The target is 16S rRNA (Guanine(966)-N(2))-methyltransferase RsmD, from unclassified Chlamydiota.

Target sequence: MTLKIISGLFKGRVLKTPKGSSTRPTQGMLREAVFNICQNEIPDSKFLDLFAGSGAMGFEALSRGASHVTFVDQNRNATSCIKENIATLQMQAHTTLIPLNAARALEMLSKKSAQFDIIYIDPPYDIPFKLESVSPLLAPNGIVLLEERHNPKKPHAPQQAPHLQFKETRRFGIALLSIFHYIS

Starting minibinder: SEALKRRVEAFAAAVRRRLGIEVTIEELPDDEDPDGVIFELDFRKDGKERTFFVWDNKSLDDLRAFVLGQ

Predicted structure:
């Protein structure tokens, strides 16, 4: 299976995906929607792809003009795949790959005073993620995009977190995308 | 592995010698491999810092090629 970049500098480039990953038909639609929502913020941005997987979101951000993309994933199939794709695009100077779990990566990034304009969060479906953990890493006017699994048996209630203002949630098949803006 | 550690240390020494870049190495546990180690390399020069990670021979080879042009 392959990943195709939708728009930007690398439009149409075909990238590798991790062995053993599955690709859903709606993933491309979700990725297109993410970058339509963020289109004014992506150029020259610092982008964090937390739980990166194939890195599809981060590579699309890079192609659309993000100045730096940080990929976080602990899975060796994912990190090997992301590294190969970085080399294919020759974008080593504009990328960082952190081969740690999200909690350890966020702690390390906080110690280094890293800040991001856009943080994309797609945790494993069965693992809750505390949105407040990314607040220290947001630059002024930063944006958080949280992907969650749609549960048709419960009304979706977006998380509340200090310094994050909920804006909206959109549905893409089995996925929900919630958007938050950093305040103060 | 002990062999990867020696290669990482040799790489860091080459970066210091050839590029005049201060390199510090921290070993981190690898949650994916209980026998494995992740090496965090912090490069510092002229007040700027860049961090790289090495967890296997390939990641080291790729970093060496990027930094030293090999």
């Amino acid at each position: 299976m392959t990943l195709k970049i939708i728009s930007g500098l690398f439009k149409g480039r075909v990238l590798k995906t991790p062995k053993g990953s599955s690709t859903r038909p709606t993933q491309g639609m979700l990725r297109e929607a993410v970058f339509n929502i963020c289109q004014n913020e992506i150029p020259d941005s610092k982008f964090l792809d937390l739980f990166a997987g194939s890195g599809a979101m981060g590579f699309e951000a890079l192609s659309r003009g993000a100045s730096h993309v940080t990929f976080v994933d602990q899975n060796r199939n994912a990190t090997s795949c992301i590294k190969e794709n970085i080399a294919t695009l020759q974008m080593q100077a504009h990328t960082t790959l952190i081969p740690l779990n999200a909690a350890r990566a966020l702690e390390m990034l906080s110690k280094k005073s890293a800040q991001f304009d856009i943080i994309y969060i797609d945790p494993p479906y069965d693992i809750p993620f505390k949105l407040e953990s990314v607040s220290p890493l947001l630059a002024p006017n930063g944006i958080v995009l949280l992907e969650e699994r749609h549960n048709p048996k419960k009304p979706h209630a977006p998380q509340q977190a200090p310094h994050l203002q909920f804006k909206e949630t959109r549905r893409f098949g089995i996925a929900l995308l919630s958007i938050f803006h950093y305040i103060s | 592995s002990e062999a990867l550690k020696r290669r990482v240390e040799a790489f860091a020494a080459a970066v210091r010698r050839r590029l005049g870049i201060e390199v510090t190495i921290e070993e981190l546990p690898d949650d994916e491999d209980p026998d494995g180690v992740i090496f965090e390399l912090d490069f510092r020069k002229d007040g700027k810092e860049r961090t790289f990670f090495v967890w296997d021979n390939k990641s080291l080879d790729d970093l060496r090629a990027f930094v030293l042009g090999q």

All structures and binding effects described here were predicted by computation, not measured.

The first round changed the binder's L to M at position 28, E to Q at position 49 and R to M at position 50. The set was predicted to be tolerated, with no clear gain, so the starting design remained the parent. M28 lay against the target's L100, as leucine had. Q49 gave up a salt bridge to the target's K112, and M50 traded hydrogen bonds to the backbone of the target's Q92 and T95 for contact with A93. Those polar links appeared dispensable in this combination.

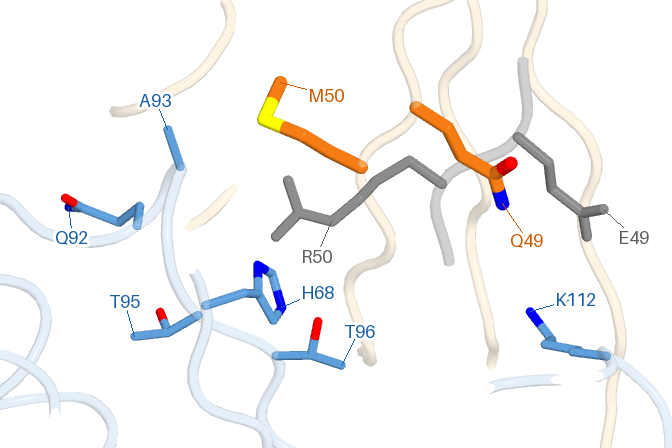
R to M at position 50 and E to Q at position 49, with old side chains gray, new ones orange, and the target's H68, Q92, A93, T95, T96 and K112 blue. Only one of the repeated predictions is pictured each time, with dashes for its possible hydrogen bonds; the description keeps to bonds found in a majority of the models.

Round two combined F to Y at position 53 with F to T at position 66. It underperformed badly in silico and was dropped. In the parent, F53 sat against the target's nonpolar I98, P99 and M108, while F66 touched Q92 and A93. The variant could not be placed reliably on the target. A hydroxyl on that greasy patch, the loss of the ring at 66, or both may have been responsible.

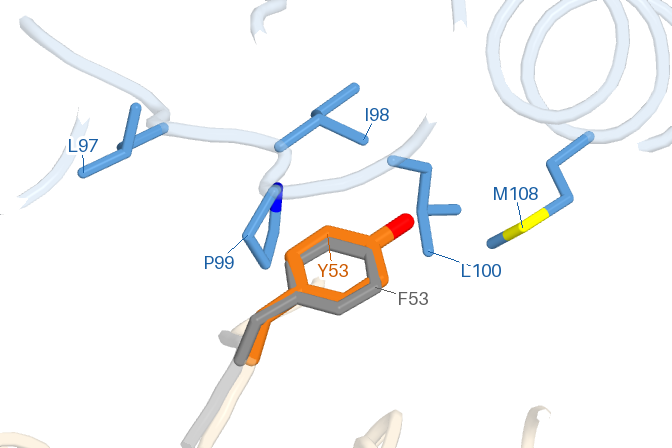
F to Y at position 53, with the target's L97, I98, P99, L100 and M108.

Next came D to Y at position 42, which was predicted to be damaging and was not kept. The aspartate had formed a salt bridge with the target's K112, which the tyrosine only grazed. The binder's E49 also lost its bridge to that lysine, and a new hydrogen bond from its R50 to the backbone of the target's A93 did not compensate. K112 seemed to favor an acidic partner at 42.

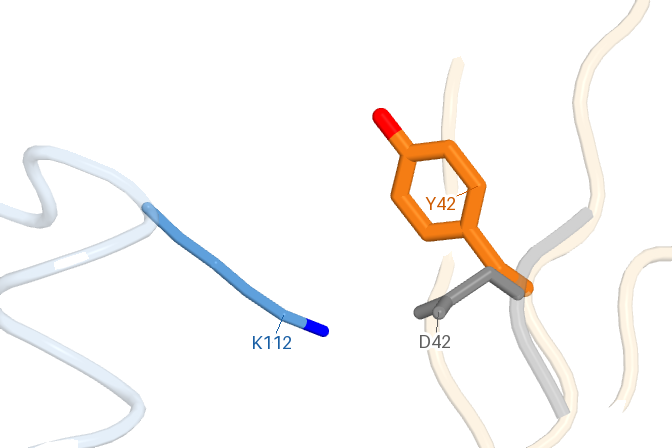
D to Y at position 42, with the target's K112.

Round four paired R to Q at position 50 with F to Y at position 66. This variant outperformed in silico and became the parent. Q50 kept the hydrogen bond to the backbone of the target's Q92 but not the one to T95, and Y66 touched Q92 but no longer A93. The contacts did not explain the gain, and this round alone could not assign it to either change.

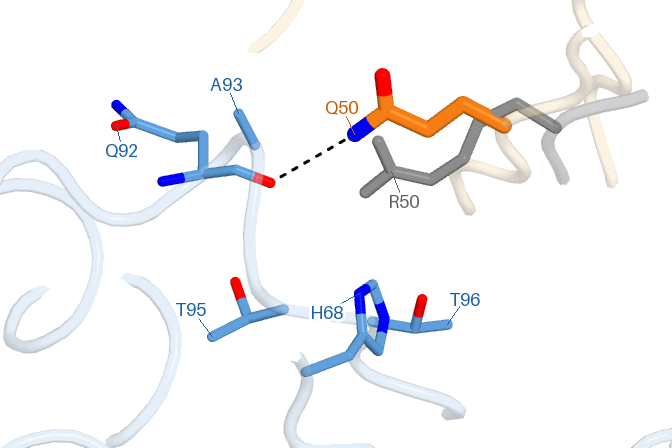
R to Q at position 50, with the target's H68, Q92, A93, T95 and T96.

The fifth round changed D to E at position 42, F to L at position 43 and D to M at position 62. Together they were predicted to be advantageous, and all were carried forward. E42 preserved the salt bridge to the target's K112, although the binder's E49 lost its own. Position 43 made no lasting target contact either way. In the binder's second helix, M62 replaced a salt bridge to the target's K83 with packing against K83 and E84. Nearby, the binder's K58 paired with E84 and no longer sat close to the like-charged K83. This better charge arrangement may have helped, but no single change was isolated.

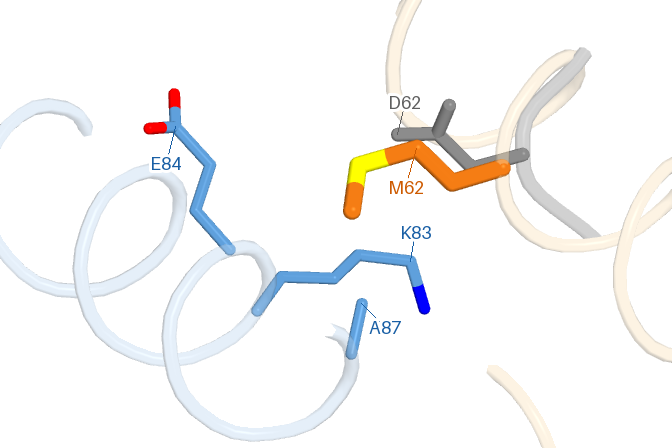
D to M at position 62, with the target's K83, E84 and A87.

In round six, E to L at position 40 outperformed the parent in silico and was adopted. On the binder's second strand, the glutamate had leaned on the target's M108 while forming a salt bridge with K112. Leucine kept only the M108 contact, and the binder's E49 regained its bridge to K112. A hydrocarbon side chain probably suited the methionine better, while E42 and E49 could satisfy the lysine's charge.

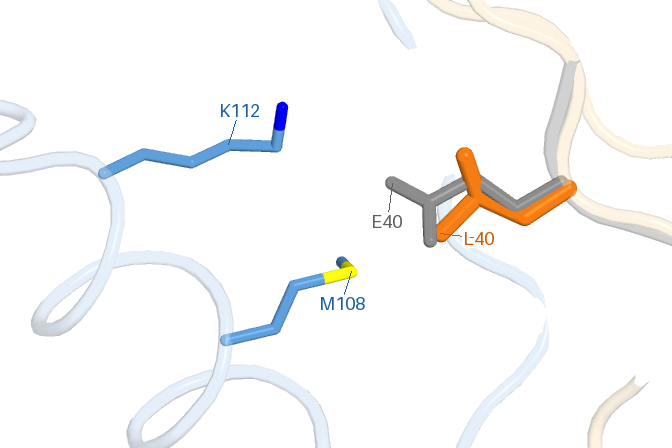
E to L at position 40, with the target's M108 and K112.

Round seven changed Y to F at position 66. It was predicted to be damaging, so tyrosine stayed. Both rings rested on the target's Q92, but the binder's F53 now lost touch with the target's L97. The hydroxyl may have suited the polar surroundings of Q92 or helped seat the binder, though no hydrogen bond from it was seen.

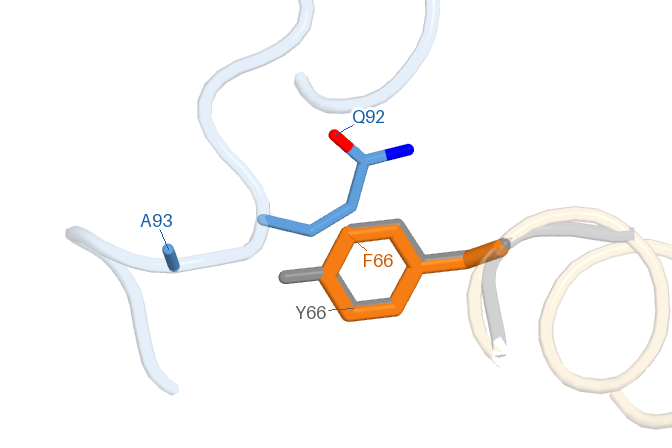
Y to F at position 66, with the target's Q92 and A93.

The eighth round brought E to D at position 22, S to T at position 59 and Q to D at position 70. It performed on a par with the parent in silico and was set aside. Positions 22 and 70 had no stable target contacts before or after. T59 lost the serine's contact with the target's K83, and the binder's W55 lost its contacts with K83 and L97, at no evident cost.

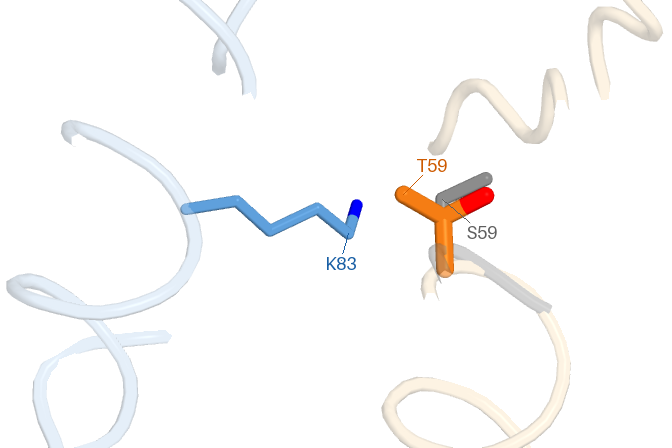
S to T at position 59, with the target's K83.

Round nine changed K to R at position 5, P to D at position 29 and V to T at position 37. These were predicted to be tolerated, and the parent stood. Neither 5 nor 37 engaged the target. D29 kept the proline's hydrogen bond to the target's R104, which came from the binder's backbone and so needed no particular side chain.

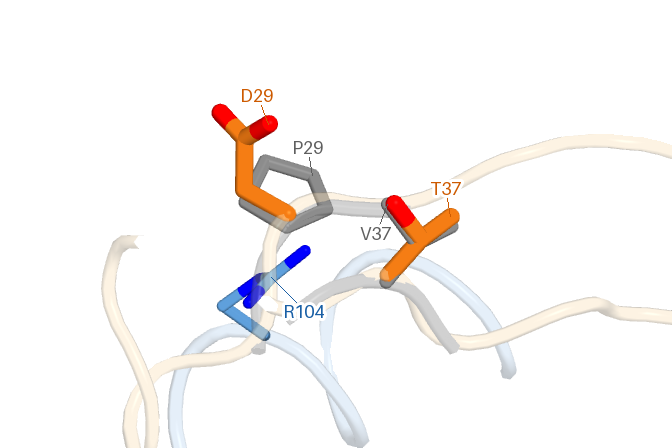
P to D at position 29 and V to T at position 37, with the target's R104.

Round ten joined E to R at position 32 with Y to M at position 66. The pair was predicted to be severely damaging and was discarded. E32, in a binder loop, had lain against the target's Q74 and R76, and Y66 against Q92. No dependable binding arrangement emerged for the variant. An arginine facing R76 could have been repelled, but the loss of the tyrosine was also a plausible cause.

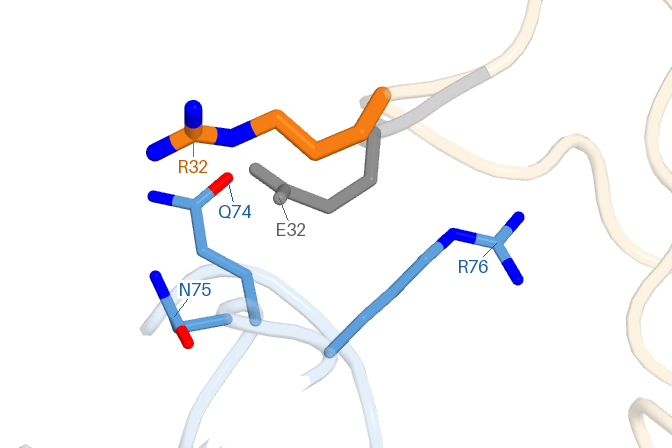
E to R at position 32, with the target's Q74, N75 and R76.

In round eleven, F to L at position 53 underperformed by a wide margin in silico and was rejected. From the binder's third strand, the phenylalanine had covered the target's L97, I98, P99 and M108. With leucine, the position of the whole binder became uncertain. Since leucine is also hydrophobic, the patch probably required the size and flat shape of the ring.

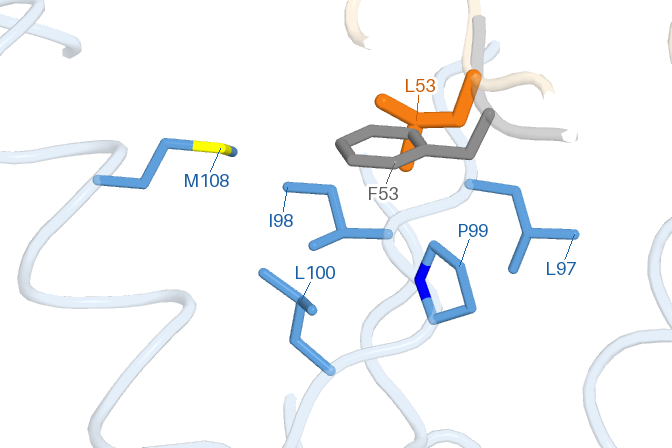
F to L at position 53, with the target's L97, I98, P99, L100 and M108.

Round twelve tested P to D at position 29 alone. It was predicted to be neutral and was not adopted. The backbone hydrogen bond to the target's R104 survived again, while the binder's I38 lost contact with the target's P99. The added acid formed no salt bridge with the arginine.

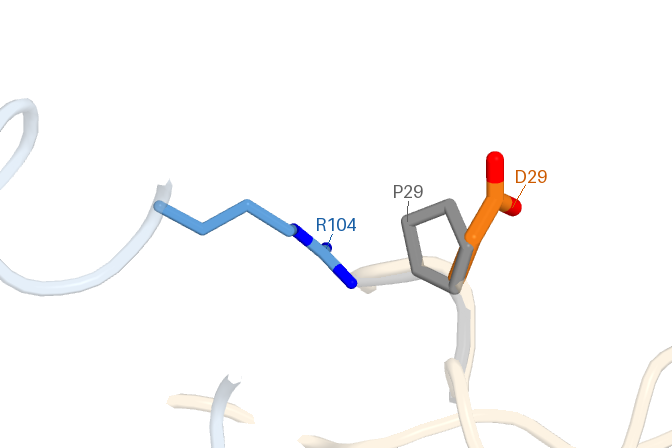
P to D at position 29, with the target's R104.

The thirteenth round changed I to F at position 38, F to A at position 53 and Y to W at position 66. It underperformed heavily in silico, leaving the parent in place. I38 had touched the target's P99 and Y66 its Q92, but the variant had no trustworthy placement. Given the result with leucine, stripping away the F53 ring may have been enough, so the larger rings at 38 and 66 could not be judged separately.

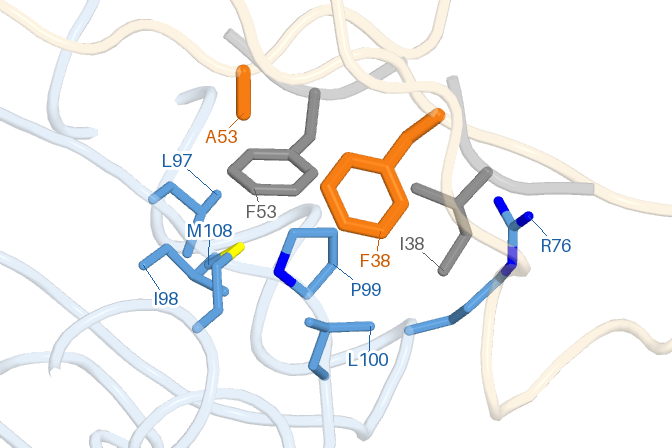
F to A at position 53 and I to F at position 38, with the target's R76, L97, I98, P99, L100 and M108.

Round fourteen, V to A at position 15, was predicted to be tolerated, and the parent was retained. This site in the binder's first helix made no persistent target contact with either side chain, which fitted the lack of effect.

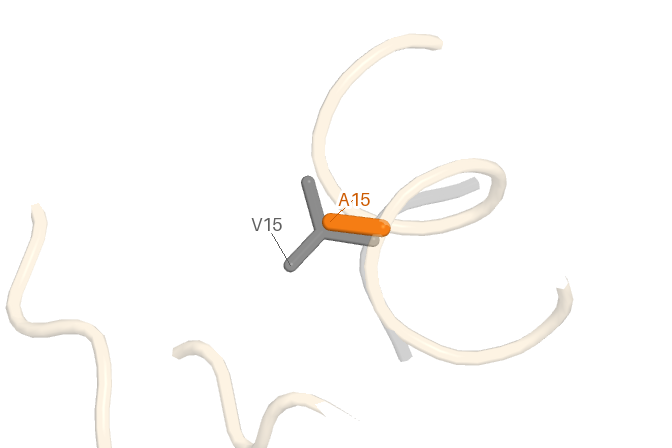
V to A at position 15, with no target residue close enough to be drawn.

Round fifteen changed E to Q at position 42, Q to N at position 50 and S to K at position 59. The combination was predicted to be highly damaging and was not kept. The way this variant bound could not be resolved, so any explanation rested on the parent's contacts. Q42 removed the charge that had paired with the target's K112, the shorter N50 may not have reached the backbone of Q92, and K59 put a positive charge where serine had touched K83. Any of these could have contributed.

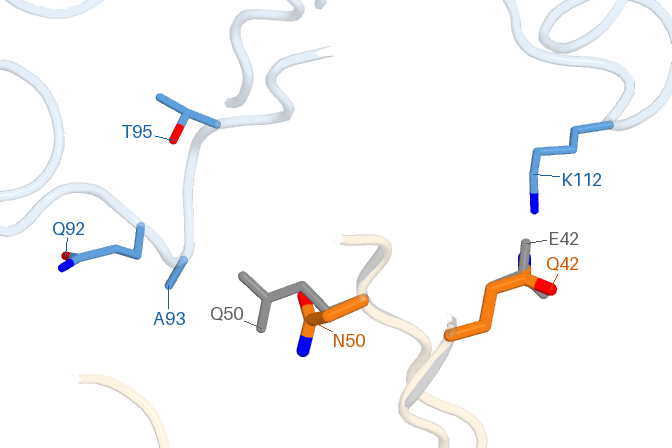
E to Q at position 42 and Q to N at position 50, with the variant laid onto the parent's pose beside the target's Q92, A93, T95 and K112.

The best design was the parent established in round six, carrying L40, E42, L43, Q50, M62 and Y66. It far outperformed the starting design in silico, and its interface was predicted with confidence.

Final sequence: SEALKRRVEAFAAAVRRRLGIEVTIEELPDDEDPDGVIFLLELRKDGKEQTFFVWDNKSLDMLRAYVLGQ

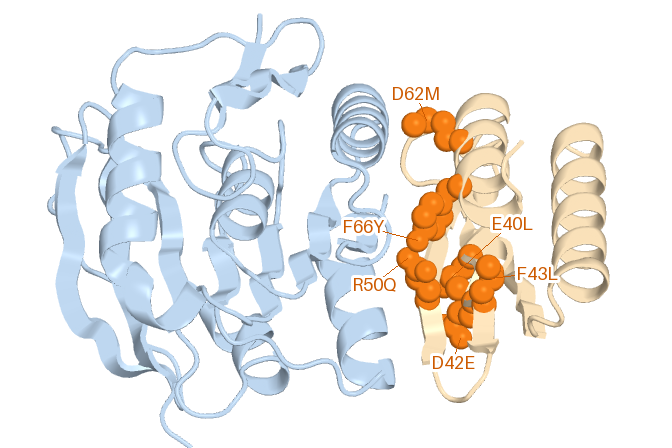
The whole final complex, with the target pale blue, the binder pale orange and the side chains that differ from the start as orange spheres.

The predictions favored a binder that covered the target's L97, I98, P99 and M108 with nonpolar side chains, above all phenylalanine at 53, supported by leucine at 40. Around that core, they favored an acid at 42 facing the target's K112 and tyrosine at 66 against Q92. Glutamine at 50, bonded to the Q92 backbone, and methionine at 62, against K83 and E84, belonged to favorable combinations but were never tested alone. The binder's W55 on the target's R76, T79, K83, L97 and P99, and its D30 and D31 paired with R76 and R104, were modelled contacts at positions never varied.

The clearest things to avoid, by these predictions, were shrinking F53, removing the hydroxyl from Y66 and replacing the acid at 42 with tyrosine. New positive charges facing the target's R76 or K83 were also suspect, though they appeared only alongside other changes.